# A nanobody against an Asp23/Gls24 family protein

The target is an Asp23/Gls24 family envelope stress response protein from Caldisericum exile, or possibly one domain of it. The binding site spans several beta strands and a neighboring helix.

Target sequence: MSKIILTIDALSSIIENVVLNIEGVKGLYGKSPVKCVFEDSIINVEVNVVARFDYDLRNLGNLIAETVKLEVENITPFKVSEIIVIFGDISYES

Starting nanobody: DVQLVESGGGLVQPGGSLRLSCAASGRTSSIRAMGWFRQAPGKAREFVVAITRLGNTNDAVSLEGRFTISRDNAKNTVYLQINSLRPEDTAVYYCASSVGRIIPRLSDPDNYDYWGQGTLVTVSS

Computed backbone of the complex, before any changes:
């Protein structure tokens, strides 16, 4: 049986694209906006994003976390244990 | 029920350096971010720097990179390295922790659930 190896860098890039397609996310924040750590078949994720000013950050944060969890668990055999969402900045330009 | 204890404060000369420690105990597995704040006499509490569980950091731009946070996971301790100390850095320095999975702003004290009692840093004039 062949194995497909998904690197941390590849997973992080996938998460970046997922997050950028979420309504209310204007961009990614910082030089390493997505961090992923594997431990015992469990993935922990942090994402740091720029939100649009007219969004409720708690609701948007929950949407980001749920969307990332579903996509990662769909494309990998692993479970997502925790997703931490950080809003590093707010964009006032739509 | 997370307990935070700061240490390392004291009297230092201008231009000197100091390292503060914040030891966490209790339900430390619930901590998602730890931060440092400070409060000078007669002033509002001010954000200094914070670090998240997986290593995202944010620091106050006005402090010009003189303040660096680091973490020792084995000891459940975060450190604040303060360089090029100035008299205006005189303040009580507080450690804080957040257990929230959504952190709207690392610089907002309202996002932190547990606080230490503070450690005084005095920079002689």
């Amino acid at each position: 049986m062949s194995k497909i190896i998904l690197t941390i860098d590849a997973l992080s890039s996938i998460i970046e694209n997922v997050v950028l397609n979420i309504e209310g996310v204007k961009g990614l924040y910082g030089k390493s906006p997505v961090k992923c750590v594997f431990e015992d078949s469990i993935i922990n994720v942090e994402v740091n994003v720029v939100a649009r000013f007219d969004y409720d950050l708690r609701n948007l944060g929950n949407l980001i976390a749920e969307t990332v969890k579903l996509e990662v668990e769909n494309i990998t055999p692993f479970k997502v244990s925790e997703i931490i969402v950080i809003f590093g900045d707010i964009s006032y330009e739509s | 029920d997370v307990q935070l204890v700061e240490s390392g404060g004291g009297l230092v000369q201008p231009g000197g350096s100091l390292r503060l420690s914040c030891a966490a105990s209790g339900r430390t597995s619930s901590i998602r971010a730890m931060g440092w704040f400070r409060q000078a006499p007669g002033k509002a509490r001010e954000f200094v720097v914070a670090i998240t569980r997986l290593g995202n950091t944010n620091d106050a731009v006005s402090l010009e990179g003189r303040f660096t946070i680091s973490r020792d996971n084995a000891k459940n301790t975060v450190y604040l390295q303060i360089n090029s100390l100035r008299p205006e850095d005189t303040a009580v320095y507080y450690c804080a922790s957040s257990v929230g999975r959504i952190i709207p702003r690392l610089s907002d004290p309202d996002n932190y659930d547990y606080w230490g009692q503070g450690t005084l840093v005095t920079v002689s004039s």

Numbering runs sequentially along each chain and follows no antibody scheme. At the start, the binder's CDR3 loop forms backbone hydrogen bonds with target V85 and F87, CDR2 lies around target E46, and CDR1 reaches target E82. All structures and effects here come from computation, and none was measured in an experiment. Each mutant is built on and compared with the baseline, the best design so far.

## The helix edge and the strand face

Against the target, I102R in CDR3 makes for a far worse predicted binder. The isoleucine rests against target G61, V85 and F87, and its backbone hydrogen-bonds to target R58. With arginine, the binder cannot be placed reliably. A long, charged side chain probably fits poorly in this largely nonpolar spot between helix and strand.

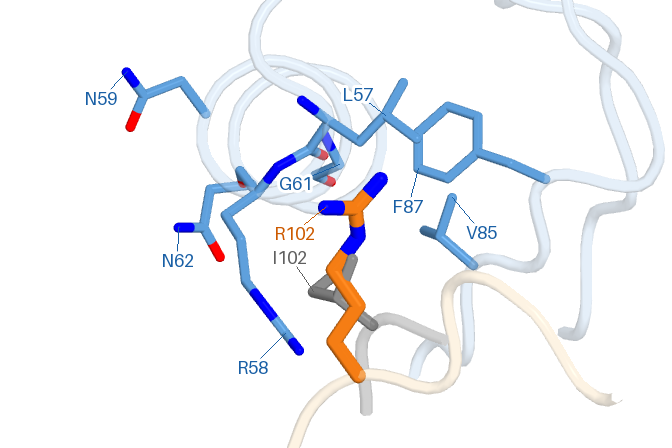
I102R is overlaid on the earlier pose near target R58, G61, V85 and F87, with the old side chain gray, the new one orange and target residues blue. Each close-up shows one of several predicted models, with close polar atoms joined by dashes; the description keeps to bonds found in a majority of the models.

For L54V in CDR2, predicted affinity is greatly diminished versus the baseline. The leucine touches target K35, V37, N44, V45 and E46, while the mutant has no dependable binding geometry. Valine is also hydrophobic, but it is shorter and branches closer to the backbone, so it may fail to span this surface.

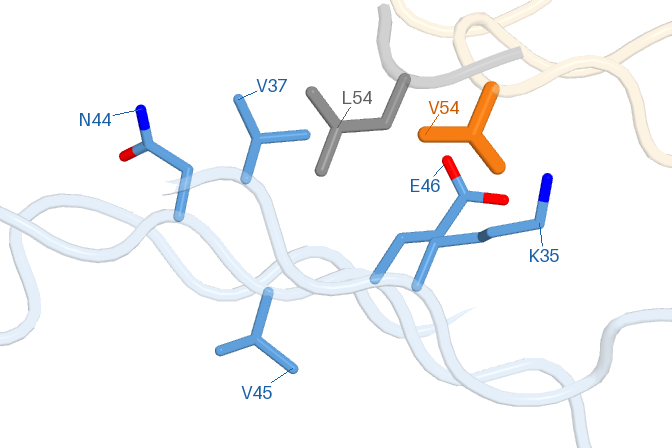
L54V is shown with target K35, V37, N44, V45 and E46.

With R32I, G55T, I103F and R105S in place, modelled binding falls sharply. In the baseline, binder R32 forms a salt bridge with target E82, and binder I103 pairs its backbone with target V85 and F87. Binder G55 and R105 only graze the target. The mutant's placement is uncertain, and with all three loops changed, no single swap can be blamed.

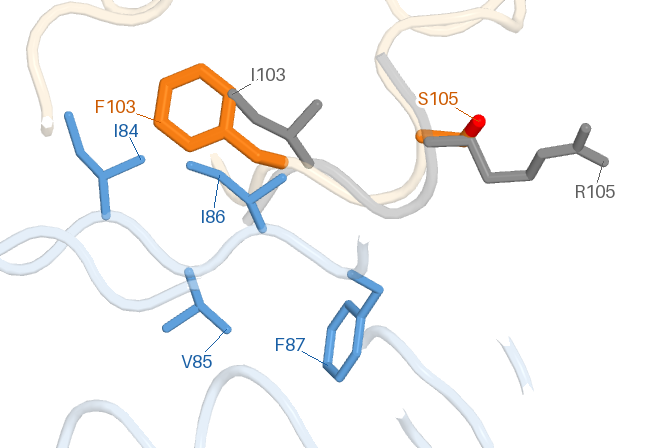
I103F and R105S are overlaid on the earlier pose beside target I84 through F87.

## CDR3 along the target strand

The CDR3 swap R101F makes for a worse predicted binder. Phenylalanine keeps the backbone hydrogen bond to target V85 and still lies against target E82, but it cannot form arginine's salt bridge to that glutamate. The lost charge pairing is the likely cost, and the starting design remains the baseline.

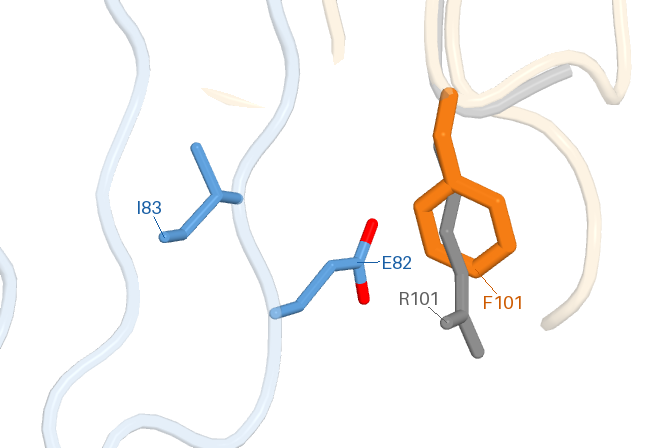
R101F is shown with target E82 and I83.

For N58I, P104I, R105M and L106P together, predicted affinity is improved over the baseline. Binder R105 only brushes target F87, whereas M105 makes a backbone hydrogen bond with it and rests against target D89. Binder I104 keeps proline's contact with target L57 but not with R58, and binder P106 takes over leucine's contact with target I86. Binder position 58, in CDR2, has no lasting contact before or after.

Nearby, binder I102 trades packing against target V85 for R58 and N62, and binder T52 settles against target E46. Moving the proline may let CDR3 follow the target strand farther, though the swaps cannot be credited separately. All four are carried forward.

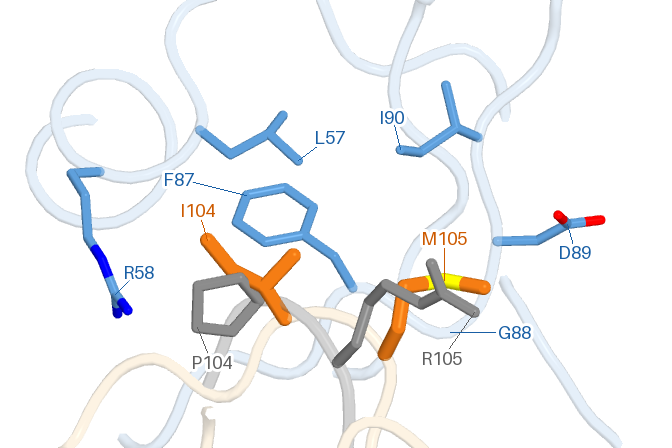
P104I and R105M are shown with target L57, R58 and F87 through I90.

## Contacts across the loops

With R32L, L54E, N56K and R101S in place, computed binding drops steeply, and no trustworthy pose emerges. The swaps remove the binder arginine that pairs with target E82, put a charge where binder L54 meets target V37 and V45, and bring a lysine near target K35. Binder R101, whose backbone bonds to target V85, is shortened too. Lost packing and charge repulsion are plausible causes, but they cannot be separated.

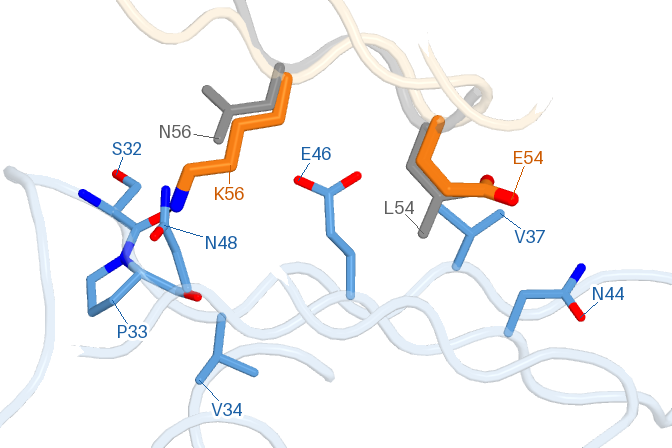
L54E and N56K are shown with target residues including V34, V37, N44 and E46.

Combining N56T, I102H, I103L and I104G makes for a far worse predicted binder. Binder T56 hydrogen-bonds to target K35 and E46, where asparagine simply touched K35, and binder H102 turns a contact with target N62 into a hydrogen bond.

The strand pairing, however, rearranges. Binder L103 keeps its backbone bond to target V85 but loses F87 and the packing against I86. Binder G104 leaves target L57 and bonds to V85 and F87, while binder M105 loses target F87 and D89, and binder R32 loses target I84. The new hydrogen bonds apparently do not repay this disruption.

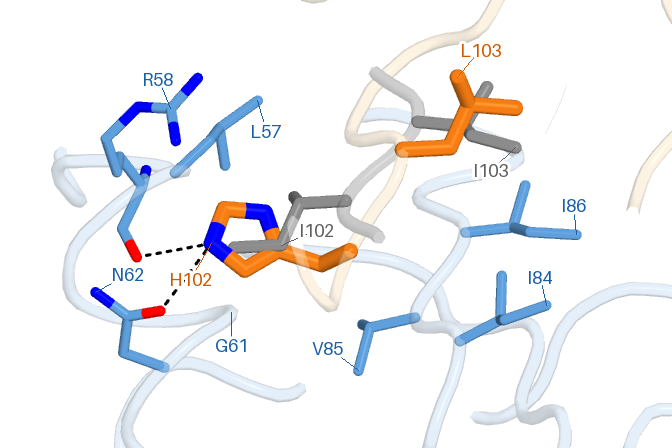
I102H and I103L are shown with target R58, G61, N62 and I84 through I86.

## Hydrophobic side chains on the strands and helix

For L54F, predicted affinity is roughly retained from the baseline. The ring keeps leucine's contacts with target V37, N44 and E46, gives up K35 and V45, and reaches I84. This looks like an even exchange of packing, and leucine stays.

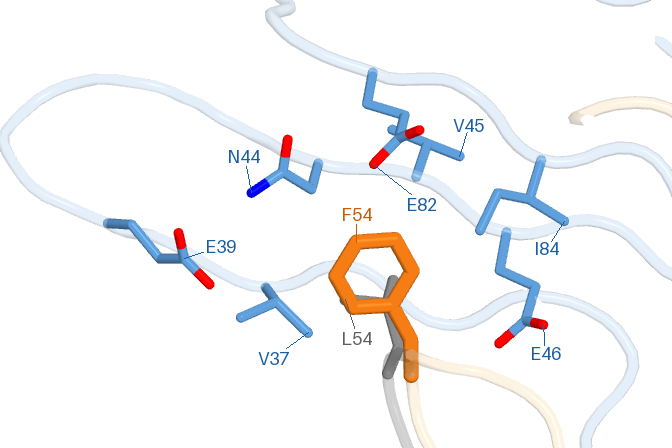
L54F is shown with target V37, N44, V45, E46 and I84.

With I102V in place, modelled binding rises. Valine still sits against target G61 and F87 but sheds isoleucine's packing against R58 and N62. Its neighbor, binder R101, now hydrogen-bonds to target N62 and lies against N62 and A65, while binder L54 loses its packing against target K35 and V37. Trimming one carbon may let CDR3 settle against the helix while keeping a branched hydrophobic group there. V102 joins the baseline.

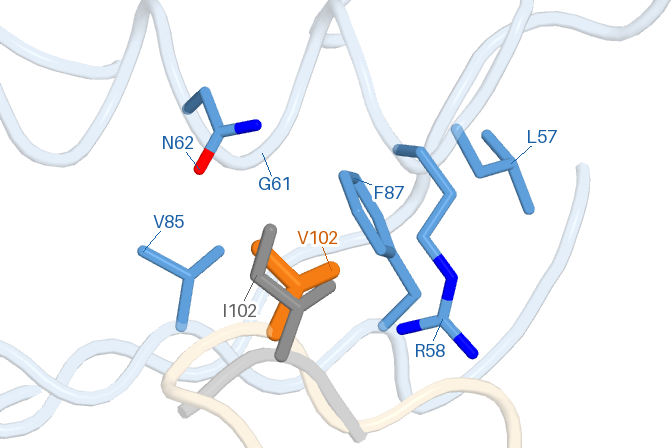
I102V is shown with target R58, G61, N62, V85 and F87.

On this new baseline, L54F makes for a worse predicted binder. Leucine here has a backbone hydrogen bond to target K35 and touches N44, V45, E46 and I84. Phenylalanine keeps target N44 and I84 and adds V37 and E82, but loses the rest. Binder R53 gains packing against target E82, and binder I103 loses target I84.

The same swap was neutral earlier, which suggests that its cost depends on how the rest of the binder sits. Leucine is kept.

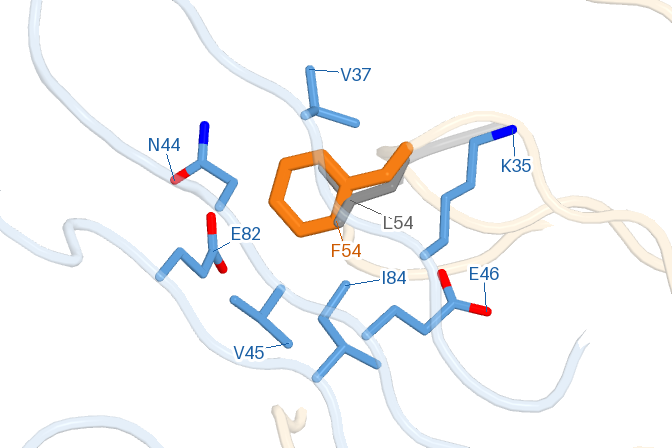
L54F is shown with target K35, V37, N44, V45, E82 and I84.

## The target's glutamates

For R32Y in CDR1, predicted affinity is improved over the baseline. Both side chains lie against target E82 and I84, but tyrosine replaces the salt bridge to E82 with a hydrogen bond. Binder R101 also loses its packing against target N62. The ring may cover the nonpolar target I84 better while its hydroxyl still satisfies the glutamate. Y32 is carried forward.

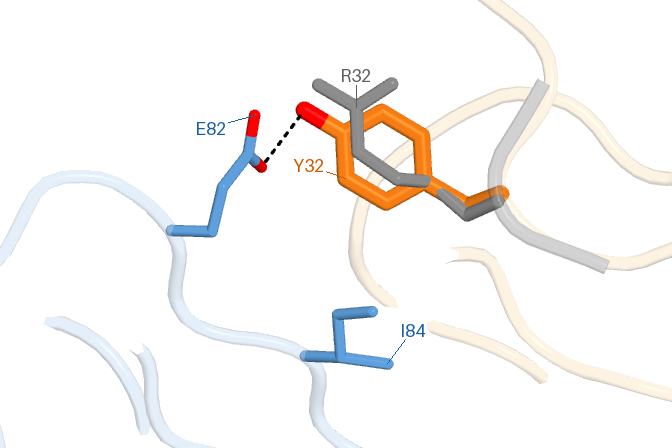
R32Y is shown with target E82 and I84.

With T52N in CDR2, computed binding stays about level. Asparagine preserves threonine's hydrogen bond to target E46, while its packing moves from E46 to I84. Either small polar side chain seems able to serve this glutamate, and the baseline keeps threonine.

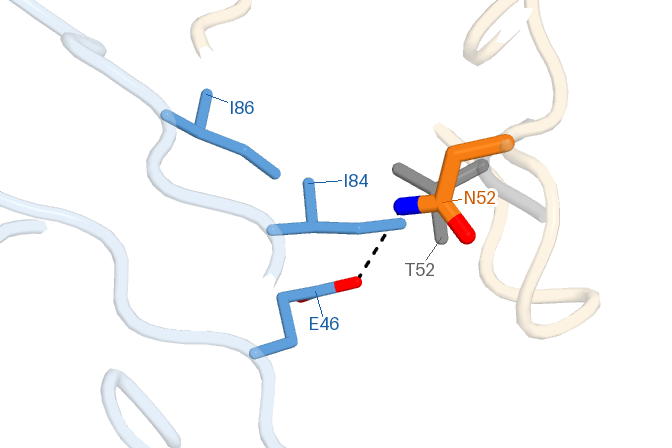
T52N is shown with target E46, I84 and I86.

## The surface around target I84 and I86

Together, T52S, R53I, V102A and I103G make for a far worse predicted binder. Binder S52 still hydrogen-bonds to target E46, but binder I53 exchanges a salt bridge with target E82 for contact with I84. Binder A102 loses valine's contacts with target R58, G61 and F87 and bonds to the V85 backbone instead. Binder G103 hardly meets the target, losing both its strand pairing and its packing against target I84 and I86.

The pairing with target V85 and F87 slips to binder I104, and binder I58 picks up target I86. Binder R101 loses target A65, V85 and the salt bridge it has with E66 in the baseline. Stripping side chains from CDR3 probably lets it slide, although the CDR2 swaps may contribute.

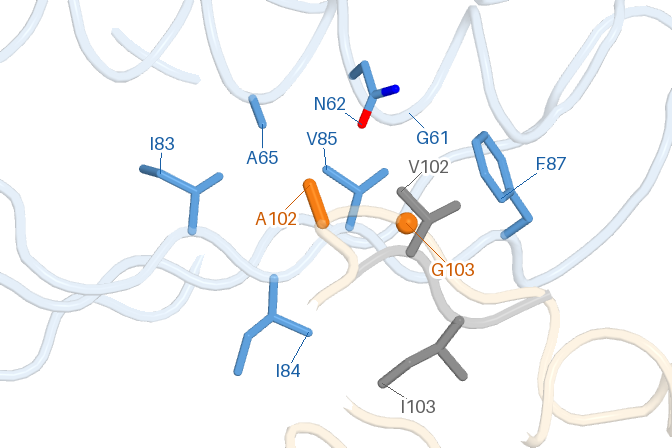
V102A and I103G are shown with target G61, N62, A65, I84, V85 and F87.

For I103Y, predicted affinity is greatly diminished versus the baseline. Isoleucine lies over target I84 and I86 while its backbone bonds to V85 and F87. Tyrosine loses that arrangement and rests against target R58, V85 and F87.

The whole pose moves: binder Y32 loses its hydrogen bond to target E82, and the CDR2 contacts reshuffle. Isoleucine favors strand geometry, and the bulky ring may be unable to fit while the backbones stay paired.

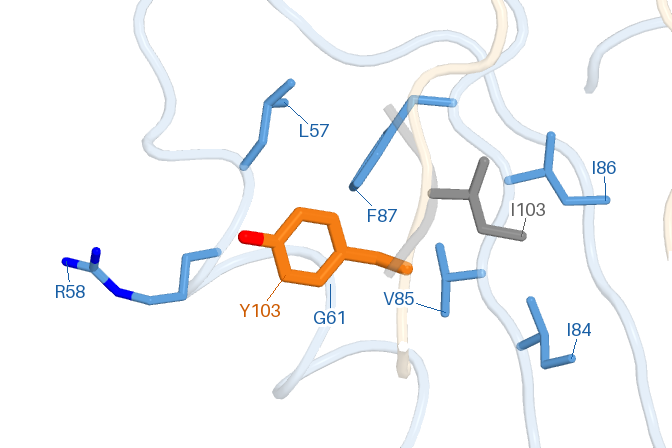
I103Y is shown with target R58, G61 and I84 through F87.

With P106V in CDR3, modelled binding falls. Proline rests on target I86, whereas valine makes no persistent contact. The original leucine also reached that residue, so the likely problem is the missing contact, more than a strict need for proline's rigidity.

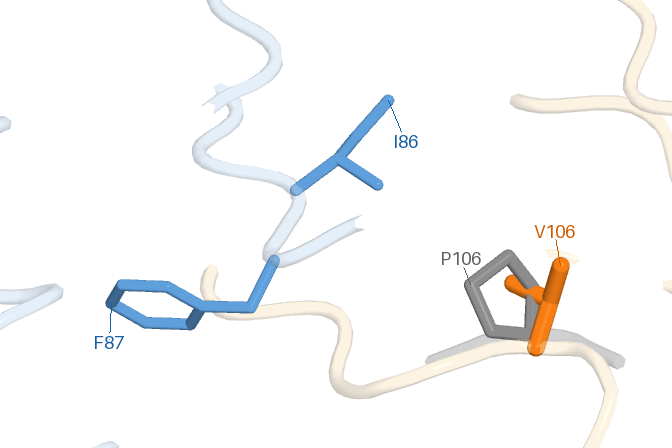
P106V is shown with target I86 and F87.

Against the target, L54W makes for a worse predicted binder. Tryptophan keeps target N44 and I84 and adds E46 and E82, but loses leucine's contact with V45 and the backbone hydrogen bond to K35. Binder P106 also comes away from target I86. The large ring may displace the loop from its preferred position, and leucine remains.

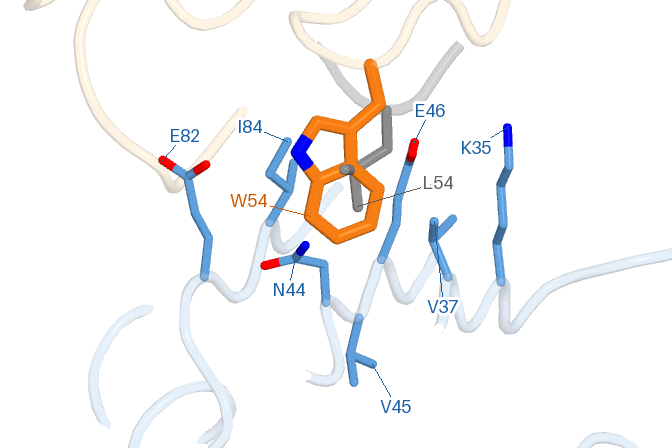
L54W is shown with target K35, N44, V45, E46, E82 and I84.

## The whole interface

The best design carries R32Y, N58I, I102V, P104I, R105M and L106P. It is predicted to bind far better than the start, and its interface is modelled with confidence.

Final nanobody: DVQLVESGGGLVQPGGSLRLSCAASGRTSSIYAMGWFRQAPGKAREFVVAITRLGNTIDAVSLEGRFTISRDNAKNTVYLQINSLRPEDTAVYYCASSVGRVIIMPSDPDNYDYWGQGTLVTVSS

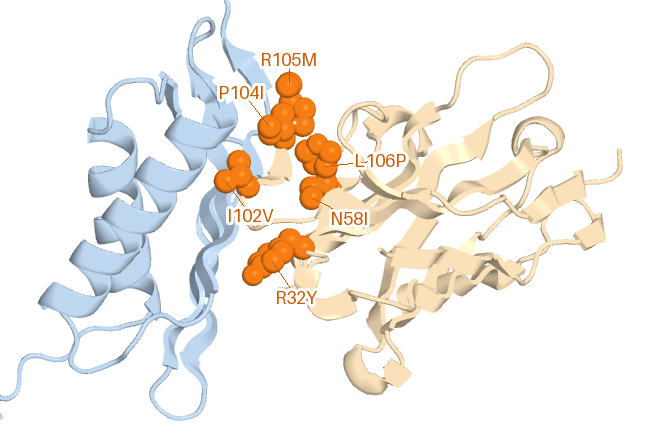
The final complex is shown with the target pale blue, the binder pale orange and the side chains that differ from the start as orange spheres.

The predictions favor a CDR3 whose backbone, at binder positions 101, 103 and 105, pairs with target V85 and F87. Arginine suits 101, where it ends up reaching target N62 and E66. A compact hydrophobic valine suits 102, against target G61 and F87, and isoleucine suits 103, over target I84 and I86. Binder I104, M105 and P106, favored as part of a group, continue the packing across target L57, D89, I90 and I86.

In the other binder loops, the predictions favor tyrosine at 32 beside target E82, a small hydrogen-bonding residue at 52 for target E46, and leucine at 54. Binder R53 keeps a salt bridge to target E82, though it is never tested alone.

They disfavor arginine at binder position 102, aromatic rings at 101 and 103, and valine at 106. At 54, valine and tryptophan both do worse, and phenylalanine at best breaks even. Changes that disturb CDR3's strand pairing are expected to weaken binding even when they add contacts elsewhere.